The binder covers a mixed surface on the alpha-fimbriae chaperone protein of Shigella, where aromatic and aliphatic side chains near the N-terminus meet strands and loops rich in polar and charged groups. Nothing here has been tested at the bench: structures and effects on binding are all model predictions.

Target sequence: MQLTVSLIWGIVVSVPPQQPIAKLEVNAAQKLVNAGNQRLKILTIAYCKNNSKENCKIQTVNKNIFPGQERNLESISGYDKIVVKYNNWITKDNGEFELAVH

Starting design, an 89-residue helical minibinder: SNNYKTRKEAIEALRKLADKVEKEGKFDEESLIEFLRIMRSLIKLASDGNEEDEKMLEEIGTAFEEYLLGEISLEEFLRRMREVLDKFQ

Predicted complex (target, then binder):
Amino acid sequence: MQLTVSLIWGIVVSVPPQQPIAKLEVNAAQKLVNAGNQRLKILTIAYCKNNSKENCKIQTVNKNIFPGQERNLESISGYDKIVVKYNNWITKDNGEFELAVH
Amino acid sequence: SNNYKTRKEAIEALRKLADKVEKEGKFDEESLIEFLRIMRSLIKLASDGNEEDEKMLEEIGTAFEEYLLGEISLEEFLRRMREVLDKFQ
């Protein structure tokens, strides 16, 4: 039995062991997708224009996103990127992704 | 990406899987793959903002994660999963 397998959601649980992957993407339908294999808790999403972090609109979310799950974003009109802050259930640490939204 | 077209069908599939795993006394690879398929169906069927689905998935997910970490036994995981399913059916 592989310890790494027991820590991973949403992928083949057999050997060889899979490394933990925390990964978020914005898909073609402009939804936030957990493209990794770990459950993440989304804390906030900041909607920002390129090269500006001072005038972002902050959305408080505080909801899980499971591997393969899609979540709607608020209107992205007028924004170029989002900054997603999350908590990792394994490490208990917060992390962050910066994603283009066009 | 699979199979279960309604929330009710997916919950019933989890109950049947729990019964099978309990009888076998082990959570083998085939059953783990099926558990993940059913969980993915439930996640897809959950609407954004449905509080009951959010809570059900969190509770089952947490129990499964504790089992994966070795913090609870298989028997305790199955017991907790059944309790969650009964609460949110």

At the outset, binder Met39, Phe64 and Glu65 lie against target Trp9, while binder Ile43 and Leu57 meet target Phe66. Binder Asp48, Glu54, Glu58 and Glu65 form salt bridges. Each trial mutates the running best and is compared with it. Residues belong to the binder unless marked as the target's.

Trial 1, Leu32Asn + Leu57Phe, is predicted to destabilize the complex greatly, leaving no reliable binding mode. Leu57, in helix 3, rests on target Phe66, where a rigid ring may not fit. Leu32 has no steady target contact, but a polar asparagine could weaken helix 2.

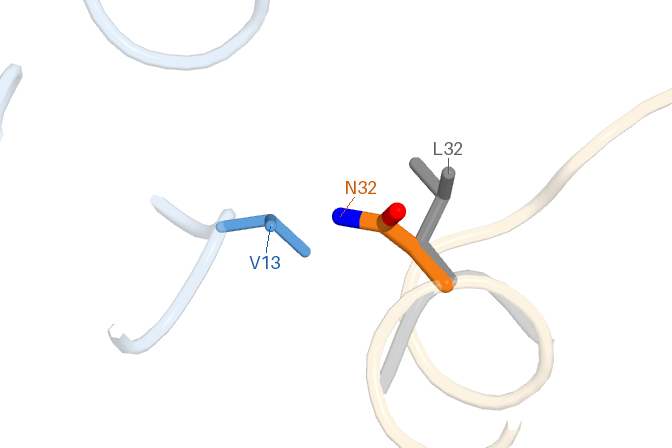
Leu32Asn overlaid on the earlier pose near target Val13, with the old side chain gray, the new one orange and target residues blue. Throughout, dashed lines are the polar contacts of just the one model drawn; a bond that most other predictions lack is treated as absent in the text.

In trial 2, Asp48Ala + Glu65Arg is predicted to destabilize the complex severely, and its geometry becomes uncertain. Alanine cannot reproduce Asp48's salt bridge to target Arg71 or its hydrogen bonds to target Asn72. Glu65 hydrogen-bonds to target Trp9 and pairs with target Arg39, which would probably repel another arginine.

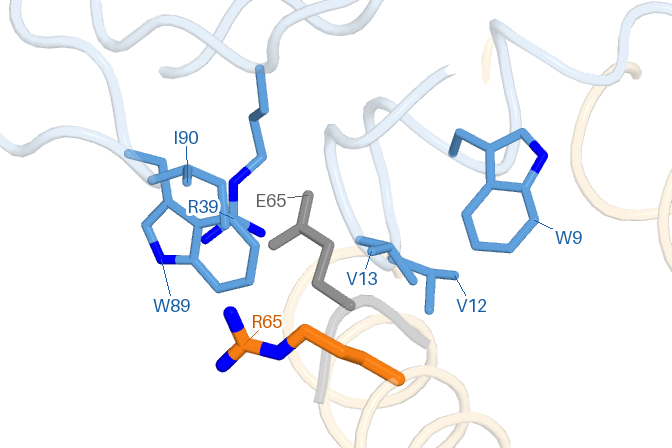
Glu65Arg with target Trp9, Arg39 and Trp89.

Trial 3 combines Asp48Tyr + Glu58Asn, and the predicted destabilization is large, with no dependable pose. Both mutations remove an acid that faces a base: Asp48 pairs with target Arg71, and Glu58 with target Lys41. Losing these pairs together may be the cause.

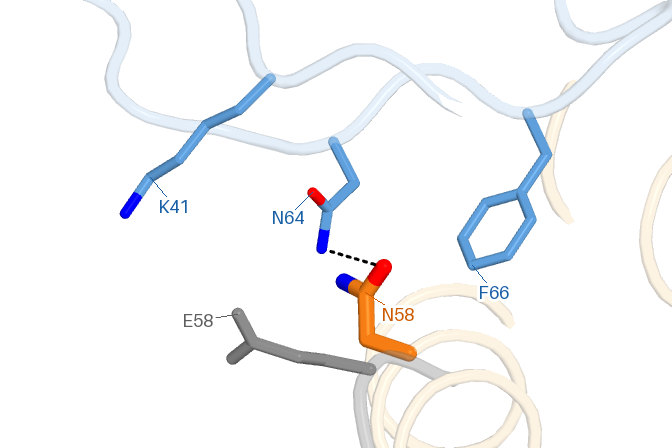
Glu58Asn with target Lys41, Asn64 and Phe66.

Trial 4, Arg40Lys + Glu58Asn + Tyr67Phe, is predicted to stabilize the complex and becomes the running best. Lys40 lies against target Val12, where arginine had no steady contact. Asn58 gives up the salt bridge to target Lys41 but keeps a hydrogen bond to target Asn64, so this mutation is tolerable here. Position 67 stays off the target.

The binder also shifts: Leu32 and Leu36 reach target Ile8, and Leu36 reaches target Ile11, while Met39 leaves target Trp9 and Asp48 loses its bridge to target Arg71. The new hydrophobic packing plausibly outweighs these losses, though no single mutation can be credited.

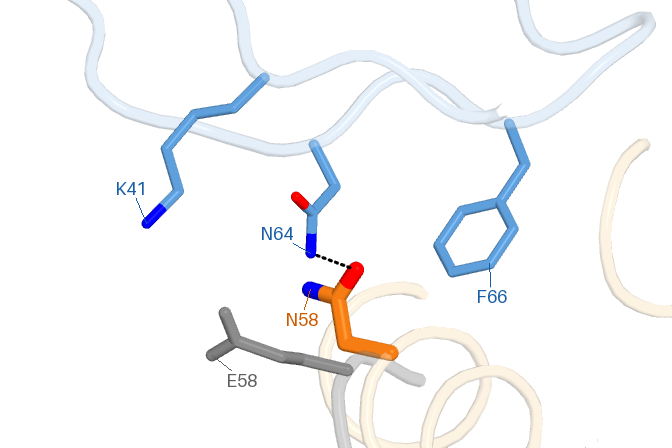
Glu58Asn alongside target Lys41, Asn64 and Phe66.

With Gly49Leu + Thr62Asp, trial 5 is predicted to destabilize the complex sharply, and the binder cannot be placed reliably. Thr62 only grazes target Arg39 and Gly49 has no steady contact, so the interface explains little. The loop may need glycine's flexibility, and aspartate is a poor helix former.

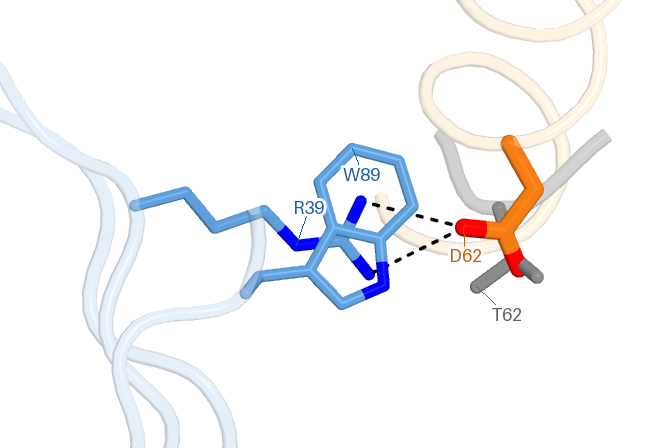
Thr62Asp near target Arg39 and Trp89.

Trial 6 introduces Phe27Met + Glu54Asp, a pair predicted to stabilize the complex, and both are carried forward. Asp54 keeps glutamate's salt bridge to target Arg71 and adds a hydrogen bond to target Gln69, suggesting that the shorter acid suits this spot. Loop position 27 has no steady target contact before or after, though it could contribute indirectly.

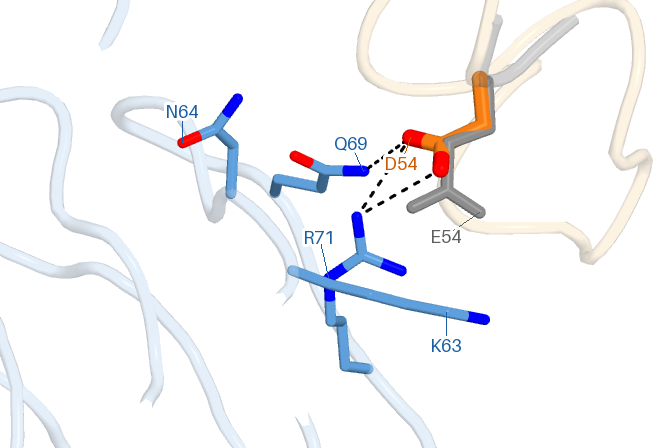
Glu54Asp with target Gln69 and Arg71.

In trial 7, Leu36Phe + Ile43Glu + Leu57Pro is predicted to destabilize the complex heavily, leaving the pose unresolved. Phenylalanine may crowd target Ile8, Ile11 and Val12, where Leu36 sits. Glutamate brings charge to Ile43's packing site at target Phe66, Gly68 and Gln69, and proline probably distorts helix 3 where Leu57 meets target Phe66.

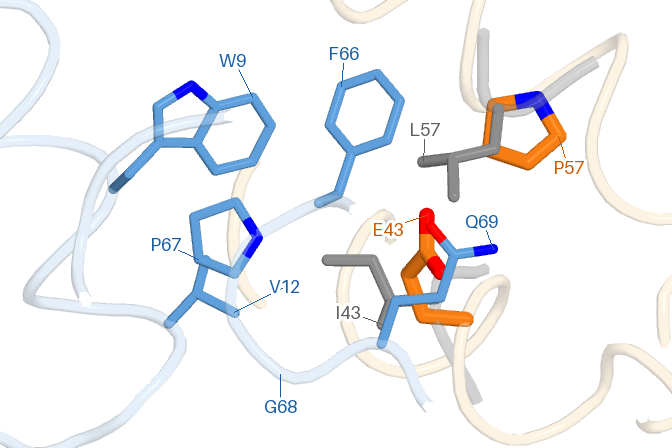
Ile43Glu + Leu57Pro overlaid on the earlier pose, with target Phe66, Gly68 and Gln69.

For trial 8, Leu57Arg + Glu65Arg + Leu68Phe, the prediction is a large destabilization and no trustworthy arrangement. Arginines replace a hydrophobic partner of target Phe66 and the acidic partner of target Arg39, both plausible mismatches. Leu68 lies on target Val5 and Ile8, but the ring's effect there cannot be separated out.

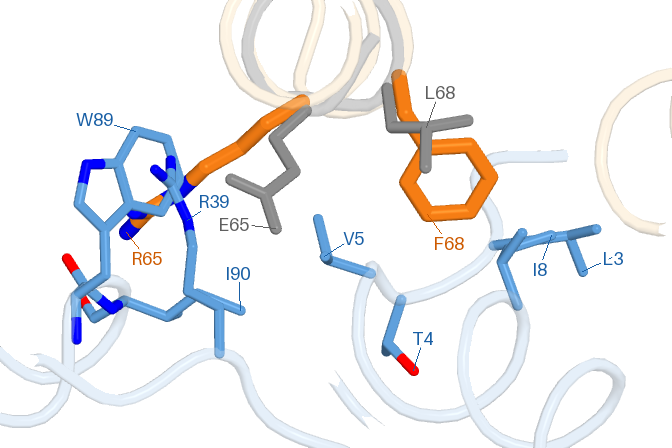
Glu65Arg + Leu68Phe overlaid on the earlier pose, with target Val5, Ile8, Arg39 and Trp89.

Trial 9, Ala10Val + Glu24Lys, is predicted to stabilize the complex, and the running best takes on both mutations. These helix 1 positions have no steady target contact before or after, so contacts do not explain the gain. Altered internal packing or surface charge is a possibility.

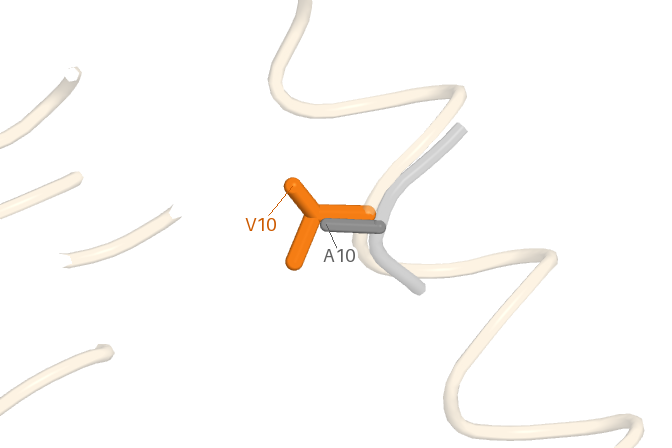
Ala10Val, with no target residue close enough to be drawn.

Ala46Glu + Glu65Met + Leu69Gln, in trial 10, is predicted to destabilize the complex greatly, with no convincing pose. Methionine could preserve Glu65's packing, but not its charge pairing with target Arg39. Glutamine puts a polar group where Leu69 covers target Met1, Val5 and Trp89. Ala46 only brushes target Gln69.

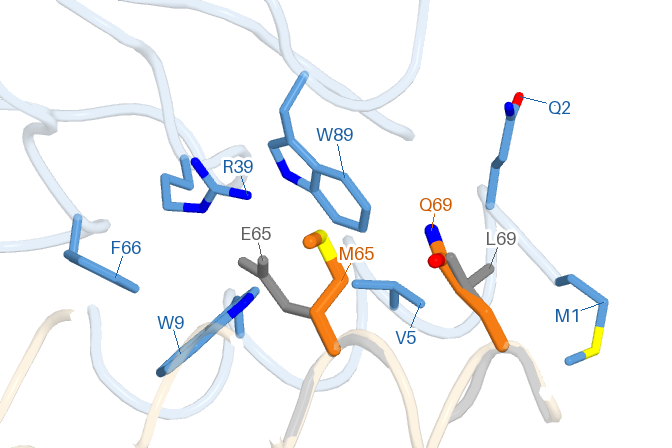
Glu65Met + Leu69Gln overlaid on the earlier pose, with target Met1, Val5, Arg39 and Trp89.

Trial 11 pairs Leu36Ile + Glu65Leu and is predicted to destabilize the complex severely, leaving the binder's position in doubt. Leucine at 65 can neither hydrogen-bond to target Trp9 nor pair with target Arg39. Isoleucine at 36 branches nearer the backbone and may fit target Ile8, Ile11 and Val12 less well.

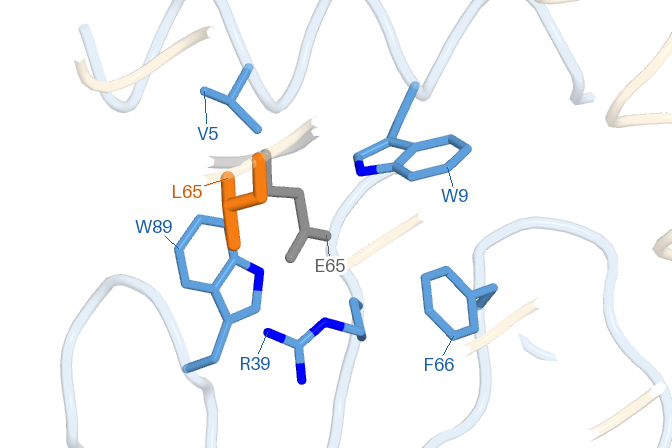
Glu65Leu overlaid on the earlier pose, with target Trp9, Arg39 and Trp89.

In trial 12, Leu36Ile + Gly61Pro brings a large predicted destabilization and no settled pose. Gly61 lies in helix 3, just within reach of target Trp9 and Phe66, and proline would interrupt the helix's backbone hydrogen bonds. With that possible cause present, the cost of Leu36Ile remains unknown.

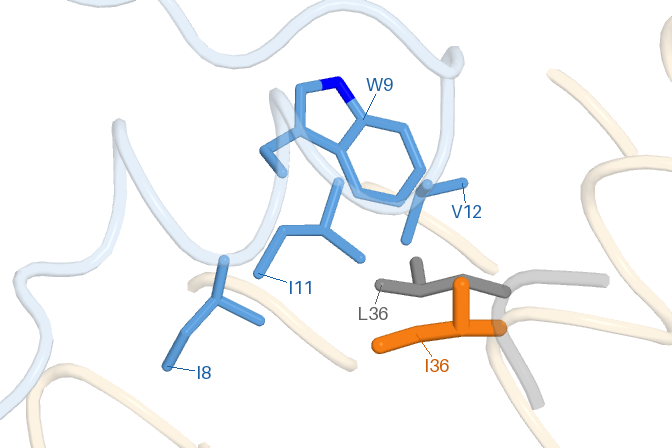
Leu36Ile with target Ile8, Trp9, Ile11 and Val12.

Trial 13, Ala46Lys + Phe64His + Glu65Ala, is predicted to destabilize the complex sharply, and no credible binding mode emerges. Histidine is smaller and more polar than Phe64, which covers target Ile8 and Trp9, while alanine strips away Glu65's carboxylate. Target Trp9 thus probably loses support from both neighbors. Lysine adds bulk and charge near target Gln69.

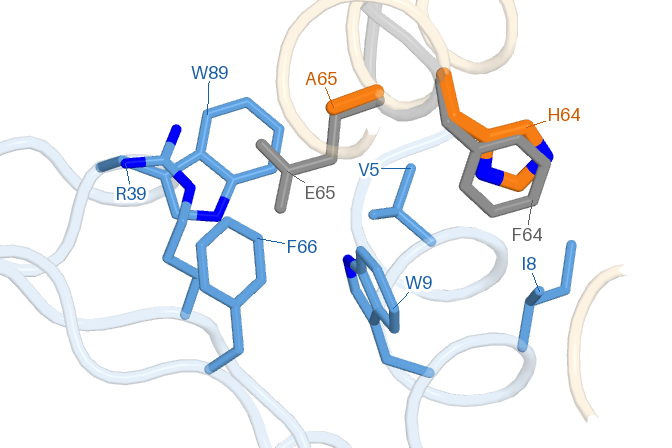
Phe64His + Glu65Ala overlaid on the earlier pose, with target Ile8, Trp9 and Arg39.

Trial 14, Leu68Trp + Gly70Val, is predicted to leave the complex about as stable as before and is not kept. Trp68 retains leucine's packing on target Val5 and Ile8 and adds a hydrogen bond to that valine's backbone, while Met39 regains target Trp9. However, Leu69 and position 70 lose touch with target Met1, Ile43 leaves target Gly68, and Glu65 stops packing against target Arg39. Gains and losses appear to cancel.

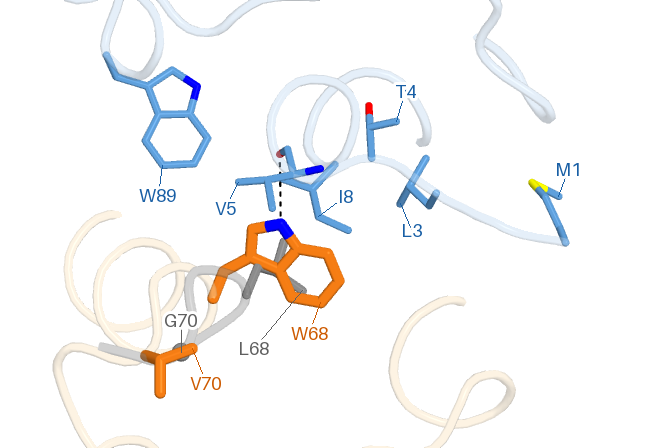
Leu68Trp + Gly70Val with target Met1, Val5 and Ile8.

With Leu57Val + Glu65Phe, trial 15 is predicted to destabilize the complex heavily, leaving no dependable structure. Valine may be too short to reach target Phe66. A ring at 65 might seem suited to target Trp9 and Trp89, but it sacrifices glutamate's hydrogen bond and salt bridge.

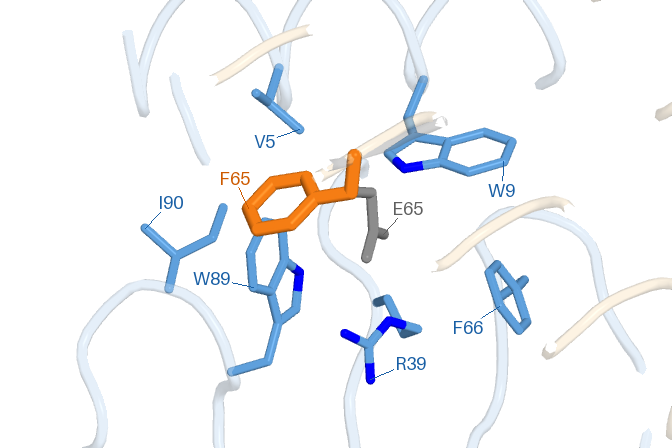
Glu65Phe overlaid on the earlier pose, with target Trp9, Arg39 and Trp89.

Trial 16, Asp54Glu + Thr62Asp + Leu68Ile, is predicted to destabilize the complex greatly. Glu54 still pairs with target Arg71 but loses the hydrogen bond to target Gln69. Ile68 keeps target Val5 but misses target Ile8, and Ile43 leaves target Gly68. Asp62 gains a salt bridge to target Arg39, which apparently does not compensate.

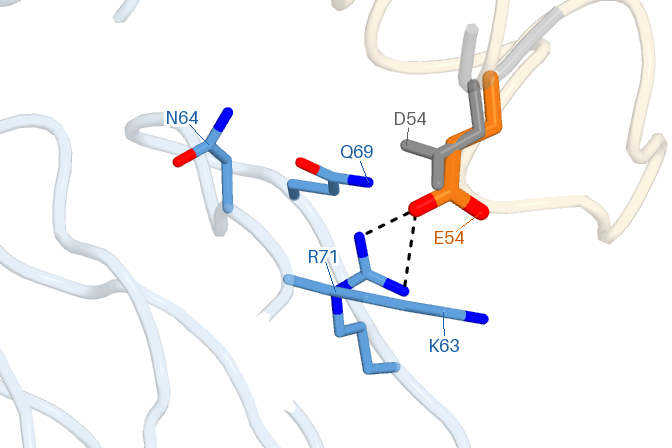
Asp54Glu with target Gln69 and Arg71.

The best design overall comes from trial 9. It carries Ala10Val + Glu24Lys + Phe27Met + Arg40Lys + Glu54Asp + Glu58Asn + Tyr67Phe, and its confidently modelled complex is predicted to be far more stable than the starting one.

Final sequence: SNNYKTRKEVIEALRKLADKVEKKGKMDEESLIEFLRIMKSLIKLASDGNEEDDKMLNEIGTAFEEFLLGEISLEEFLRRMREVLDKFQ

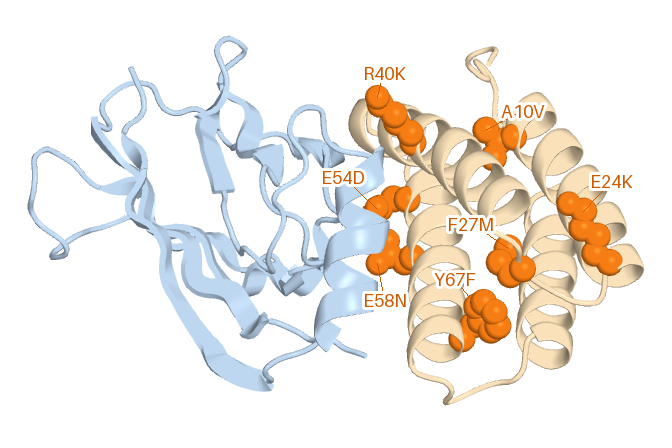
The final complex, with the target pale blue, the binder pale orange and side chains that differ from the start as orange spheres.

For this target, the predictions favor hydrophobic cover over the N-terminal helix. Leu32, Leu36, Phe64, Leu68 and Leu69 provide it across target Val5, Ile8, Trp9, Ile11 and Val12, with Lys40 alongside and room for tryptophan at 68. Leu57 suits target Phe66, and Ile43 sits against target Gly68 and Gln69.

Among polar positions, they favor glutamate at 65 for target Trp9 and Arg39, aspartate at 54 for target Gln69 and Arg71, and hydrogen bonds from Asn58 to target Asn64 and from Ser47 to the backbone of target Glu70.

They disfavor replacing Glu65, Leu57 or Leu36, putting proline in helix 3, placing aspartate at 62, and making hydrophobic contacts polar. Because every trial combines mutations, these preferences are inferred from recurring patterns and remain unproven for any single position.